The binder covers one face of the target where a helix, a strand and several loops meet. The helix offers L52, R53 and D56, a mix of grease and charge. Beside it runs the loop A60, G61, I62 and P63, which leads into the strand I64 to D67. The target's first residues, with S6 and R9 from another helix, and the loop residue E34 complete the site.

The target is a BON domain-containing protein from Streptomyces, and the sequence shown may be only one domain of it.

Target sequence: MNADESEYRIARFRDRLAREDVAELGVRVEARGETVLLTGTLPTADRRDEILRLADTELAGIPIRADLLIACADPPERSEDLS

The binder is an antibody Fv, a heavy-chain and a light-chain variable domain. Residues are numbered sequentially along each chain as shown.

Starting binder sequence: VH: QVQLQESGPGLVKPSETLSLTCTVSGGSISASLQRWGWIRQPPGKGLEWIGSIHDTGTTNYNPSLKSRVTISVDTSKNQFSLKMNSMTAADTAVYYCARLTPLVIGNIVWLGGWPFDYWGQGTLVTVSS VL: QSALTQPPSVSGAPGQRVAISCTGSSANIGAGMPVHWYQQLPRTAPKLLIYGNDKRPSGVPDRFSGSQSGTSASLVITGLQPEDEADYFCQSFDVSTRSIVFGTGTKVTVL

This is the structural model for those sequences.
Amino acid sequence: MNADESEYRIARFRDRLAREDVAELGVRVEARGETVLLTGTLPTADRRDEILRLADTELAGIPIRADLLIACADPPERSEDLS
Amino acid sequence: QVQLQESGPGLVKPSETLSLTCTVSGGSISASLQRWGWIRQPPGKGLEWIGSIHDTGTTNYNPSLKSRVTISVDTSKNQFSLKMNSMTAADTAVYYCARLTPLVIGNIVWLGGWPFDYWGQGTLVTVSS
Amino acid sequence: QSALTQPPSVSGAPGQRVAISCTGSSANIGAGMPVHWYQQLPRTAPKLLIYGNDKRPSGVPDRFSGSQSGTSASLVITGLQPEDEADYFCQSFDVSTRSIVFGTGTKVTVL
Repeated sequence: MNADESEYRIARFRDRLAREDVAELGVRVEARGETVLLTGTLPTADRRDEILRLADTELAGIPIRADLLIACADPPERSEDLS
Repeated sequence: QVQLQESGPGLVKPSETLSLTCTVSGGSISASLQRWGWIRQPPGKGLEWIGSIHDTGTTNYNPSLKSRVTISVDTSKNQFSLKMNSMTAADTAVYYCARLTPLVIGNIVWLGGWPFDYWGQGTLVTVSS
Repeated sequence: QSALTQPPSVSGAPGQRVAISCTGSSANIGAGMPVHWYQQLPRTAPKLLIYGNDKRPSGVPDRFSGSQSGTSASLVITGLQPEDEADYFCQSFDVSTRSIVFGTGTKVTVL
């Protein structure tokens, strides 16, 4: 909606990542125009998906580009053939 | 593979509420990082997104329809639903349910700008006295 | 404007090339939002044809290709075949309204 609301939600999401029950300090959250960029390295794909799910909930309606590397993961699949 | 099927009445009287249900089979409605959407198409016209719902209940609605639309999910029945109040003849359309899935390119996951990868067959809803 | 603009119709003979434009704005395609394309055969549901500007799902022939530049996108069909006669819709996301937006649709006629 407005830029102030987006900035507030981004700040709240950063705070959420820092809380003890999440404790994810290795993910950087940056506003890039009308989108949010997430960057960092995570230990597992499950942890990445957990962080992405939190971002999807907290930043709903704001497009998110997530460049989150997995320290020990297999290469991601190229297509979205999910069946 | 995932299949979607719309169900509900084909005829709705003016001013009444449309209620449609989409049943998902061949996959779980609770699958991670996916959303479930409703789209309509008036006869001979284009596609209009109505709204979407995440498995956690978070919704996003077309601003032009938001005041009269409610989308909900029932994970125990593997279903999601559309209610649209105050129907008029202009709401006559084929109503589709569809799955939204995140776009992944290499290591990059987009959580916005999602494609609809599976669609139901559609159900015609006519608003008439 | 929340809709993406497409020509109402395009036509070609079998074997020829047709292109369908999808014109958006700085609030959607021009903001870097990806473009997806759907084919809708007569009396059927839309089917995902191209996603992420230029990627084809499994089973879509390579004569279908997509591209994006600036605030616009294009779907190209080469080697046009009678079964390609359908309606085609583009889709993107509008960051200003936080909405999924579809194109106005293009009917492809095979002569």

All structures and outcomes here are computed by a prediction model; none has been tested at the bench.

In the starting model, the heavy chain does most of the work on the helix and strand. Its R35 forms a salt bridge with the target's D56, and its D55 forms one with R53. In the third heavy-chain loop, CDR-H3, V109 and L111 pair backbone to backbone with A66 and I64. The light chain covers the rest: M33 and F93 rest on P63, V95 on E34, and R98 reaches M1, G61, I62 and S6.

Each round applies its mutations to the parent sequence, meaning the best design so far. A design that ranks better becomes the new parent.

## Round 1: heavy-chain 34 and 60

The mutations are Q to Y at heavy-chain position 34 (CDR-H1) and N to L at heavy-chain position 60 (CDR-H2). The pair ranks far better than the starting design and becomes the parent sequence. Neither Q34 nor its replacement Y34 has a lasting contact with the target. N60 had none either, but L60 now packs against G61. On the light chain, F93 also reaches G61, and the backbones of V95 and S96 hydrogen-bond to N2, while heavy-chain N107 loses its packing on L69. An apolar side chain probably suits the glycine surface better than a polar one, though the two mutations are not separated.

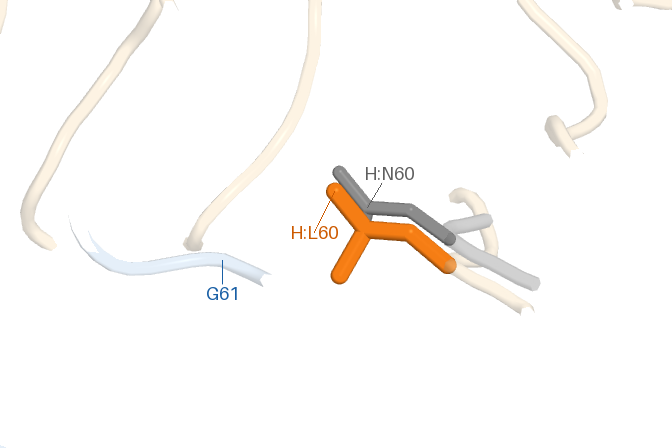
Heavy-chain N to L at position 60, with the old side chain in gray, the new one in orange and the target's G61 in blue. These views use one predicted model apiece and draw its polar contacts as dashes; the text counts only contacts that most of the models share.

## Round 2: heavy-chain 55 and 107

Here D becomes S at heavy-chain position 55 (CDR-H2) and N becomes G at heavy-chain position 107 (CDR-H3). The result scores below the parent sequence, which stays in place. D55 held the target's R53 in a salt bridge; S55 has no lasting contact. N107 only brushed A66, D67 and L69, and G107 just grazes A66. Light-chain R98 gains packing on M1 and I62, but the light-chain backbone bonds to N2 disappear, as does the hydrogen bond from heavy-chain R35 to the backbone of D56. Losing the negative charge opposite R53 is a likely contributor.

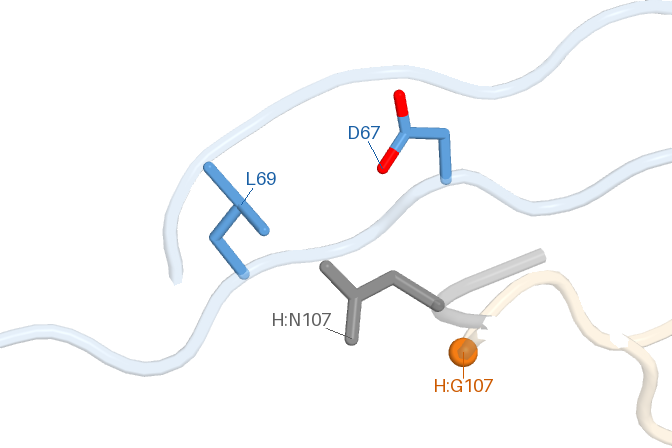
Heavy-chain N to G at position 107, shown with the target's D67 and L69.

## Round 3: heavy-chain 60 and 107

This round tries L to Y at heavy-chain position 60 and N to Y at heavy-chain position 107. By the model, the design is far less likely to bind than the parent sequence, which is kept. The contacts alone would not suggest this. Y60 packs on both A60 and G61 and hydrogen-bonds to the backbone of D56, and Y107 packs on L69, where N107 made only passing contact. Against that, R35 loses its own hydrogen bond to the D56 backbone, light-chain F93 leaves G61, and the V95 backbone lets go of N2. Whether these losses account for so large a drop is unclear.

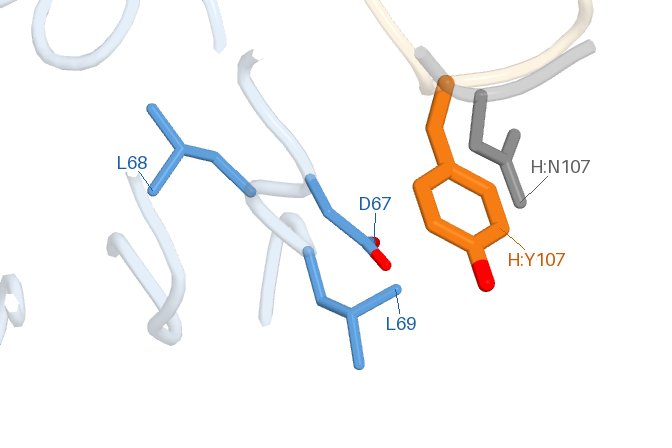
Heavy-chain N to Y at position 107, shown with the target's D67, L68 and L69.

## Round 4: heavy-chain 107 and light-chain 96

The mutations are N to S at heavy-chain position 107 and S to R at light-chain position 96 (CDR-L3). The design scores level with the parent sequence, so the parent is unchanged. S107 gains a hydrogen bond to the target's D67. At position 96 the contact with N2 runs through the backbone, and it survives the switch to arginine. The neighboring V95 loses its backbone bond to N2. One small gain and one small loss may roughly cancel.

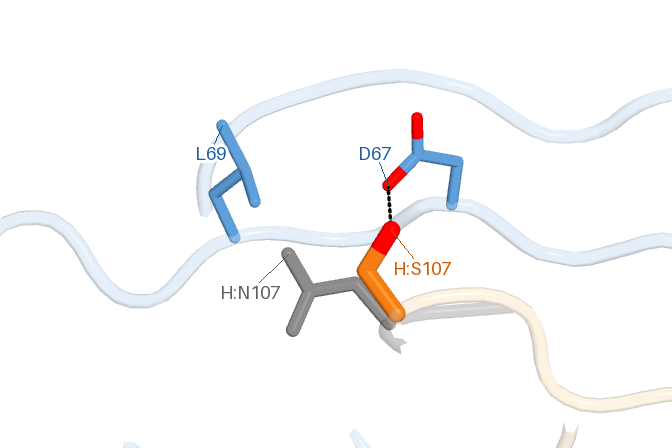
Heavy-chain N to S at position 107, shown with the target's D67 and L69.

## Round 5: heavy-chain 111 and light-chain 93

L becomes F at heavy-chain position 111 (CDR-H3), and F becomes H at light-chain position 93 (CDR-L3). Together they rank worse than the parent sequence, which remains. F111 keeps everything L111 had, the packing on L52 and I64 and the backbone pairing with I64, and adds D56. The light chain fares less well: F93 packed on G61 and P63, while H93 only skims them. Heavy-chain L60 picks up A60, but R35 loses its bond to the D56 backbone and the light-chain backbone bonds to N2 vanish. Histidine is more polar than phenylalanine, which may weaken its hold on the proline.

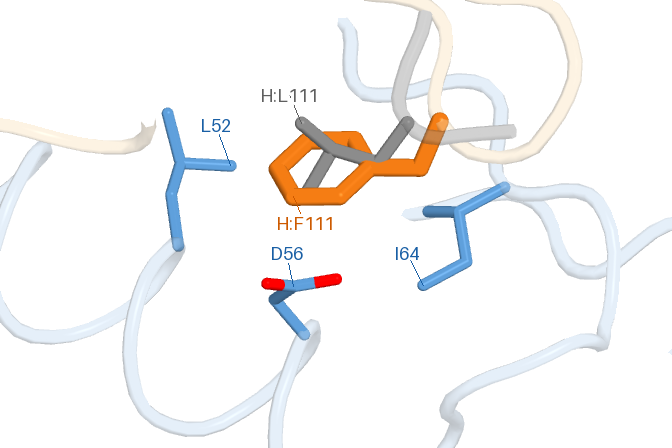
Heavy-chain L to F at position 111, shown with the target's L52, D56 and I64.

## Round 6: heavy-chain 112 and light-chain 31

This design carries G to M at heavy-chain position 112 (CDR-H3) and A to K at light-chain position 31 (CDR-L1). It is predicted to destabilize the complex strongly relative to the parent sequence, which is retained. In the parent, G112 sits lightly against P63 and A31 has no lasting contact. The model does not place the new complex reliably, so no new contacts can be read. Glycine has no side chain, and a bulky methionine may simply not fit there.

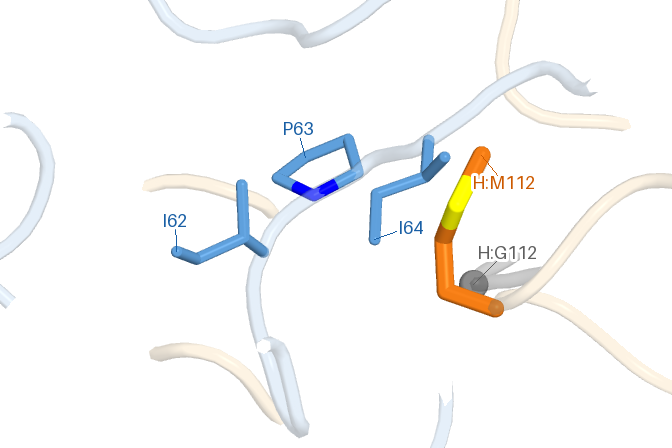
Heavy-chain G to M at position 112, shown with the target's I62, P63 and I64.

## Round 7: heavy-chain 58 and 111

T is changed to R at heavy-chain position 58 (CDR-H2), and L to F at heavy-chain position 111. The pair is far inferior to the parent sequence by the score, and the parent stands. T58 packed on the target's T57, and L111 on L52 and I64. Neither replacement has a placement that can be trusted. The same L to F mutation did less damage in round 5 beside a different partner, so the long, charged R58 may add to the harm, but no variant tests it alone.

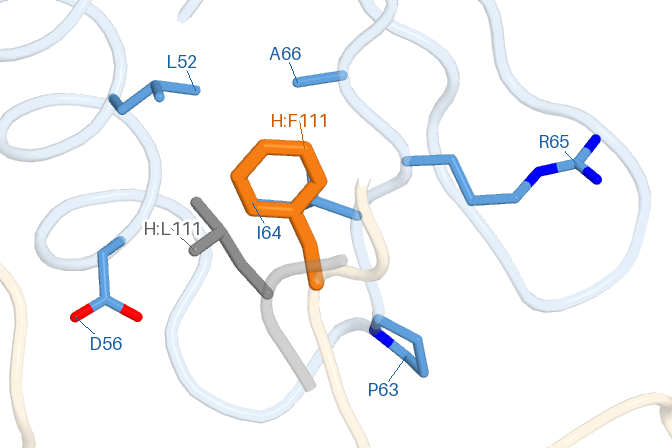
Heavy-chain L to F at position 111, laid onto the parent's pose, with the target's L52, D56, P63, I64, R65 and A66.

## Round 8: heavy-chain 60 and light-chain 31

The mutations are L to S at heavy-chain position 60 and A to R at light-chain position 31. The design ranks far worse than the parent sequence, which is not replaced. R31 does what one might hope, packing on the target's E34 and forming a salt bridge with it. Heavy-chain L33 also gains D49, and N107 gains L69. But S60 has no lasting contact where L60 packed on G61, F93 leaves G61 too, and the bonds from R35 to the D56 backbone and from the V95 backbone to N2 are gone. Serine is probably too small and polar to replace leucine here. A new salt bridge does not guarantee a better prediction.

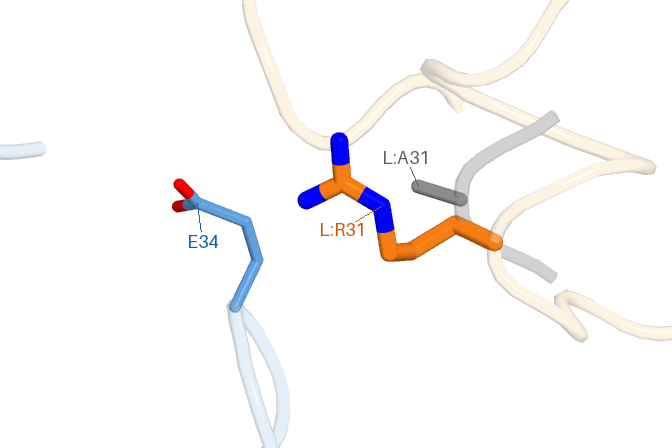
Light-chain A to R at position 31, shown with the target's E34.

## Round 9: heavy-chain 32 and 55

S becomes R at heavy-chain position 32 (CDR-H1), and D becomes L at heavy-chain position 55. The model rates this design far less likely to bind than the parent sequence, which holds its place. Both positions meet the target's R53: S32 through a backbone hydrogen bond, D55 through a salt bridge. The new complex has no dependable pose. The likely problem is charge, since one mutation adds a positive group near R53 and the other removes a negative one.

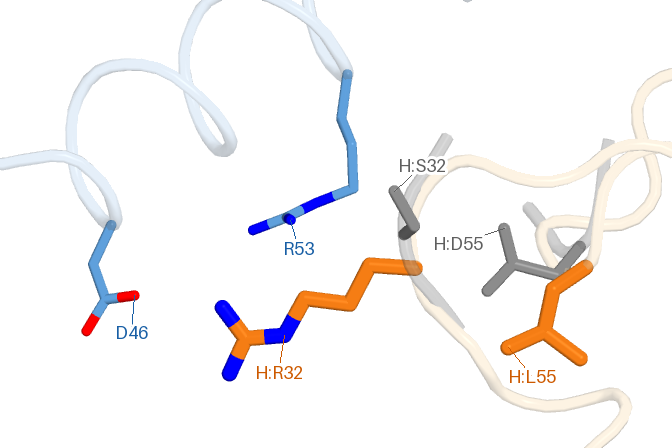
Heavy-chain S to R at position 32 and D to L at position 55, shown with the target's D46 and R53.

## Round 10: heavy-chain 58 and light-chain 98

T is replaced by S at heavy-chain position 58, and R by W at light-chain position 98 (CDR-L3). The outcome scores far below the parent sequence, which carries on. T58 packed on T57. R98 did more: a salt bridge with E5, a hydrogen bond to S6 and packing on G61, despite sitting near the like-charged R9. The variant's own contacts are too uncertain to describe. Tryptophan cannot supply the positive charge that E5 met, which plausibly matters more than the small change at 58.

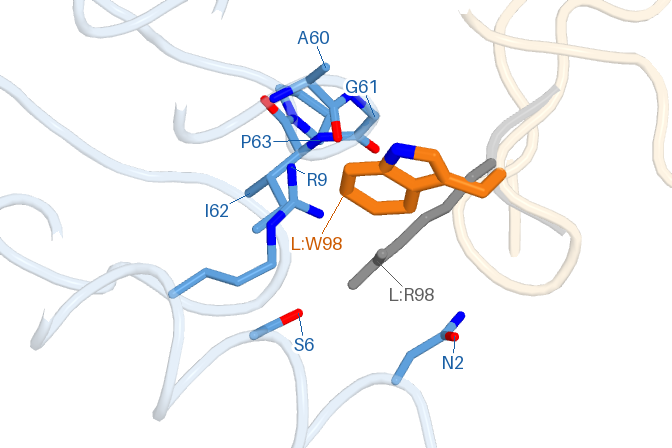
Light-chain R to W at position 98, laid onto the parent's pose, with the target's N2, S6, R9, A60, G61, I62 and P63.

## Round 11: heavy-chain 109 and light-chain 95

This round pairs V to Q at heavy-chain position 109 (CDR-H3) with V to Y at light-chain position 95. It is predicted to destabilize the complex by a wide margin, and the parent sequence is kept. V109 pairs backbone to backbone with A66, and V95 packs on E34 and P63 while its backbone bonds to N2. The prediction gives no firm position for either new residue. Both mutations replace a compact apolar side chain with a larger, more polar one, which may disturb the fit, but the two effects cannot be told apart.

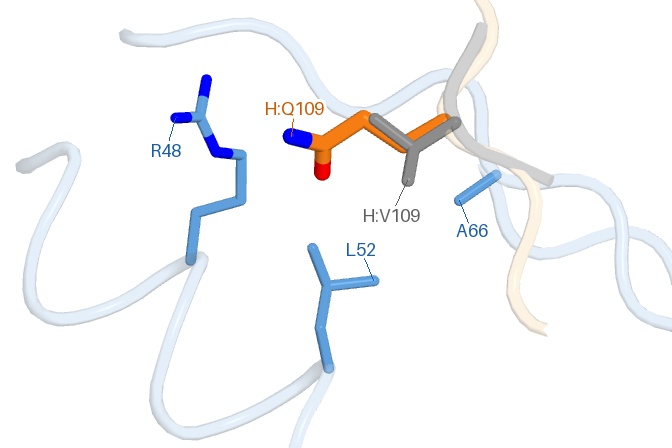
Heavy-chain V to Q at position 109, shown with the target's R48, L52 and A66.

## Round 12: heavy-chain 111 and light-chain 93

L turns to N at heavy-chain position 111, and F to L at light-chain position 93. The design is far inferior to the parent sequence by the score, so nothing is carried forward. L111 packs on L52 and I64, and F93 on G61 and P63; their replacements cannot be placed with confidence. Asparagine is polar, a poor match for the greasy pair L52 and I64, and that is the likelier weakness.

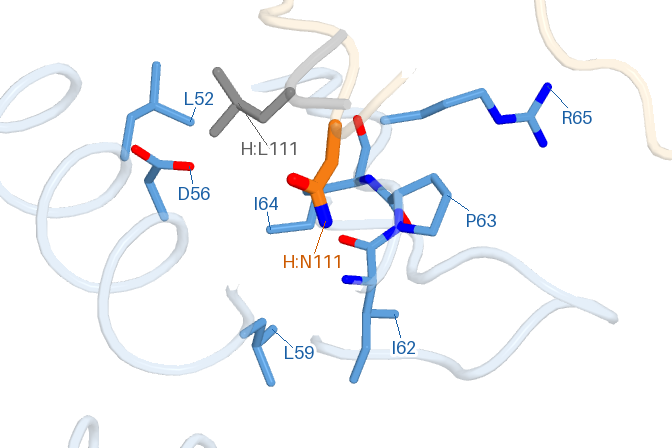
Heavy-chain L to N at position 111, laid onto the parent's pose, with the target's L52, D56, L59, I62, P63, I64 and R65.

## Round 13: heavy-chain 35 and light-chain 95

The changes are R to F at heavy-chain position 35 (CDR-H1) and V to N at light-chain position 95. The pair ranks far worse than the parent sequence, which remains the reference. R35 is a central contact, forming a salt bridge with D56 and a hydrogen bond to its backbone. V95 packs on E34 and P63. No convincing pose emerges for the variant. Phenylalanine has no charge to offer D56, a probable reason for much of the loss, though V95 changed as well.

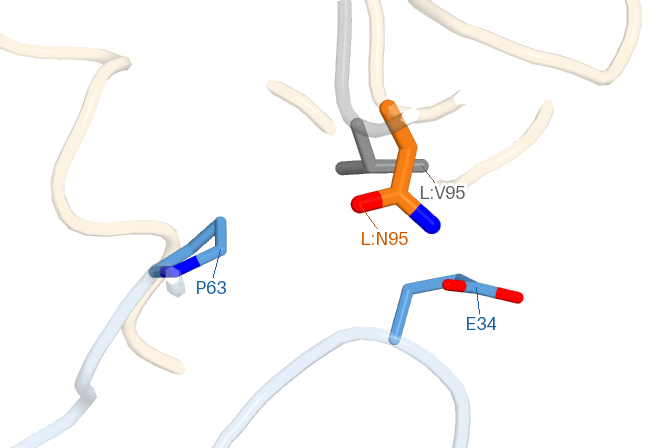
Light-chain V to N at position 95, laid onto the parent's pose, with the target's E34 and P63.

## Round 14: heavy-chain 30 and 112

S becomes K at heavy-chain position 30 (CDR-H1), and G becomes S at heavy-chain position 112. This combination scores far below the parent sequence, which is unchanged. S30 held R53 through a backbone hydrogen bond; K30 has no lasting contact. S112 packs on P63, which G112 merely touched. Elsewhere, L33 loses L52, H54 loses R53 and light-chain F93 loses G61. Lysine brings a positive charge toward the positive R53, which may be part of the trouble.

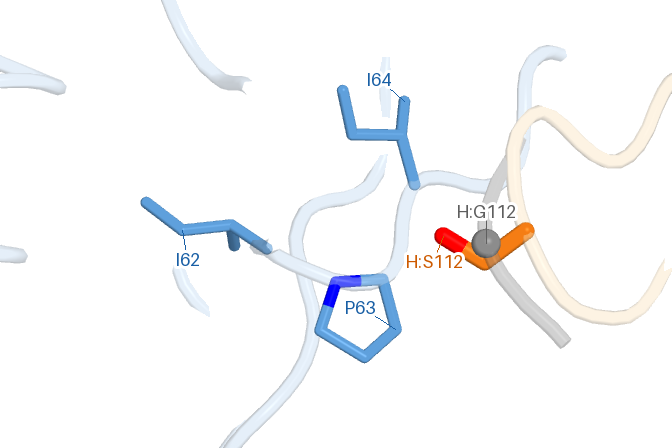
Heavy-chain G to S at position 112, shown with the target's I62, P63 and I64.

## Round 15: heavy-chain 30 and 31

Two neighbors change: S to T at heavy-chain position 30 and A to D at heavy-chain position 31, both in CDR-H1. By the model, the design is far less likely to bind than the parent sequence, which stays. S30 bonded to R53 through its backbone, and A31 lay only loosely against the same residue. The new pose is too uncertain to interpret. Charge does not explain this result: threonine is neutral, and an aspartate near R53 might have been expected to help.

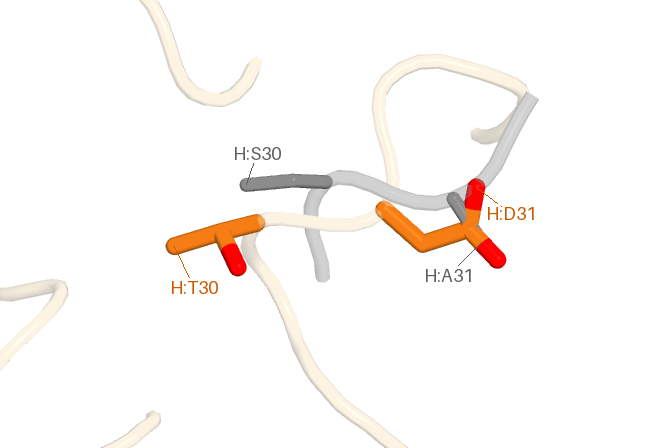
Heavy-chain S to T at position 30 and A to D at position 31, with no target residue close enough to be drawn.

## Round 16: heavy-chain 33 and 111

The mutations are L to W at heavy-chain position 33 (CDR-H1) and L to S at heavy-chain position 111. The outcome is far worse than the parent sequence, which is retained. L33 packs on L52 and R53, and L111 on L52 and I64, so both leucines share the target's L52. The model offers no reliable arrangement for their replacements. Serine is too small and polar to cover what L111 covered, a reasonable partial explanation; the effect of W33 is not isolated.

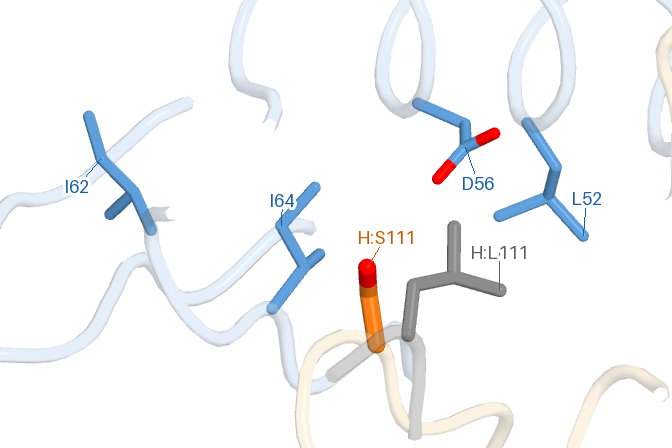
Heavy-chain L to S at position 111, shown with the target's L52, D56, I62 and I64.

## Round 17: heavy-chain 110 and light-chain 93

W is changed to Y at heavy-chain position 110 (CDR-H3), and F to L at light-chain position 93. The design ranks better than the parent sequence and replaces it. Y110 still packs on R65, as W110 did. L93 keeps P63 but gives up G61. Heavy-chain L60 gains A60 and light-chain R98 gains I62, while R35 loses its bond to the D56 backbone and V95 its backbone bond to N2. The two replacements preserve the aromatic and apolar character of their positions, but the contacts do not show clearly why the design improves.

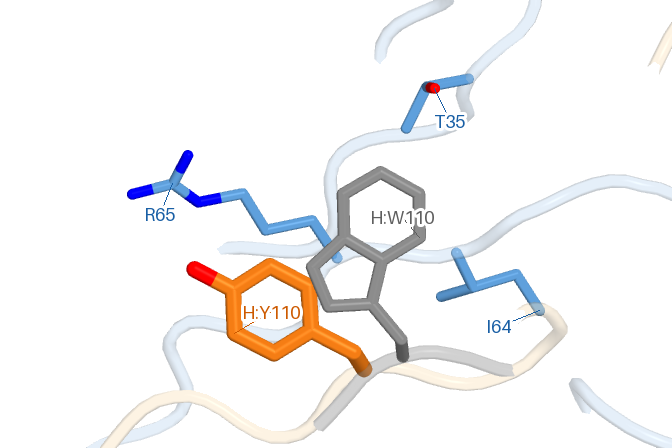
Heavy-chain W to Y at position 110, shown with the target's T35, I64 and R65.

## The final design

The design from round 17 is the best overall and is predicted to be far better than the start. It carries Y34, L60 and Y110 in the heavy chain and L93 in the light chain. The model is only moderately confident in its interface, and whether it really binds is unknown.

Final binder sequence: VH: QVQLQESGPGLVKPSETLSLTCTVSGGSISASLYRWGWIRQPPGKGLEWIGSIHDTGTTLYNPSLKSRVTISVDTSKNQFSLKMNSMTAADTAVYYCARLTPLVIGNIVYLGGWPFDYWGQGTLVTVSS VL: QSALTQPPSVSGAPGQRVAISCTGSSANIGAGMPVHWYQQLPRTAPKLLIYGNDKRPSGVPDRFSGSQSGTSASLVITGLQPEDEADYFCQSLDVSTRSIVFGTGTKVTVL

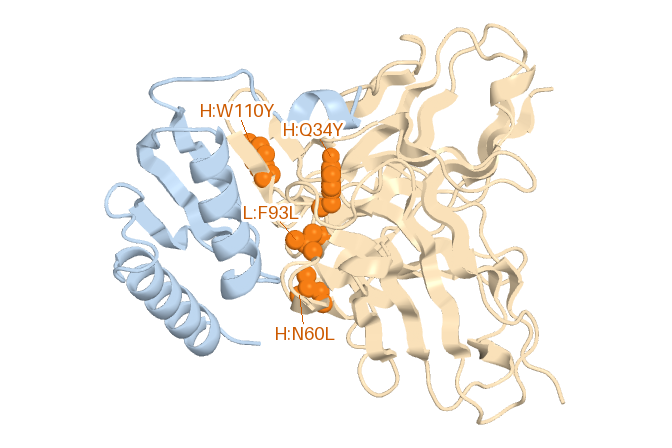
The whole final complex, with the target in pale blue, the binder in pale orange and the side chains that differ from the start as orange spheres.

## What this target wants from a binder

The predictions favor matching charge on the helix. Heavy-chain position 55 should stay acidic to meet R53, since both neutral replacements rank lower, and position 35 should stay basic to meet D56. Light-chain R98 appears to play a similar role opposite E5. Each of these mutations came with a partner, so the evidence is suggestive.

Between the charges, the predictions favor grease. Heavy-chain L111 covers L52 and I64, and every replacement tried, whether aromatic or polar, ranks worse in its pairing. Leucine also looks best at heavy-chain position 60, against A60 and G61. At light-chain position 93, an apolar residue over P63 seems preferable to histidine, and leucine can serve. An aromatic at heavy-chain position 110 suits R65.

Some positions seem better left alone: heavy-chain 30, 58 and 112 and light-chain 31 and 95 each have two replacements, all in designs that rank far worse. Heavy-chain position 107 tolerates serine, at least beside light-chain R96. The main things to avoid are extra positive charge near R53, polar side chains over L52 and I64, and the assumption that one added contact will make a better binder.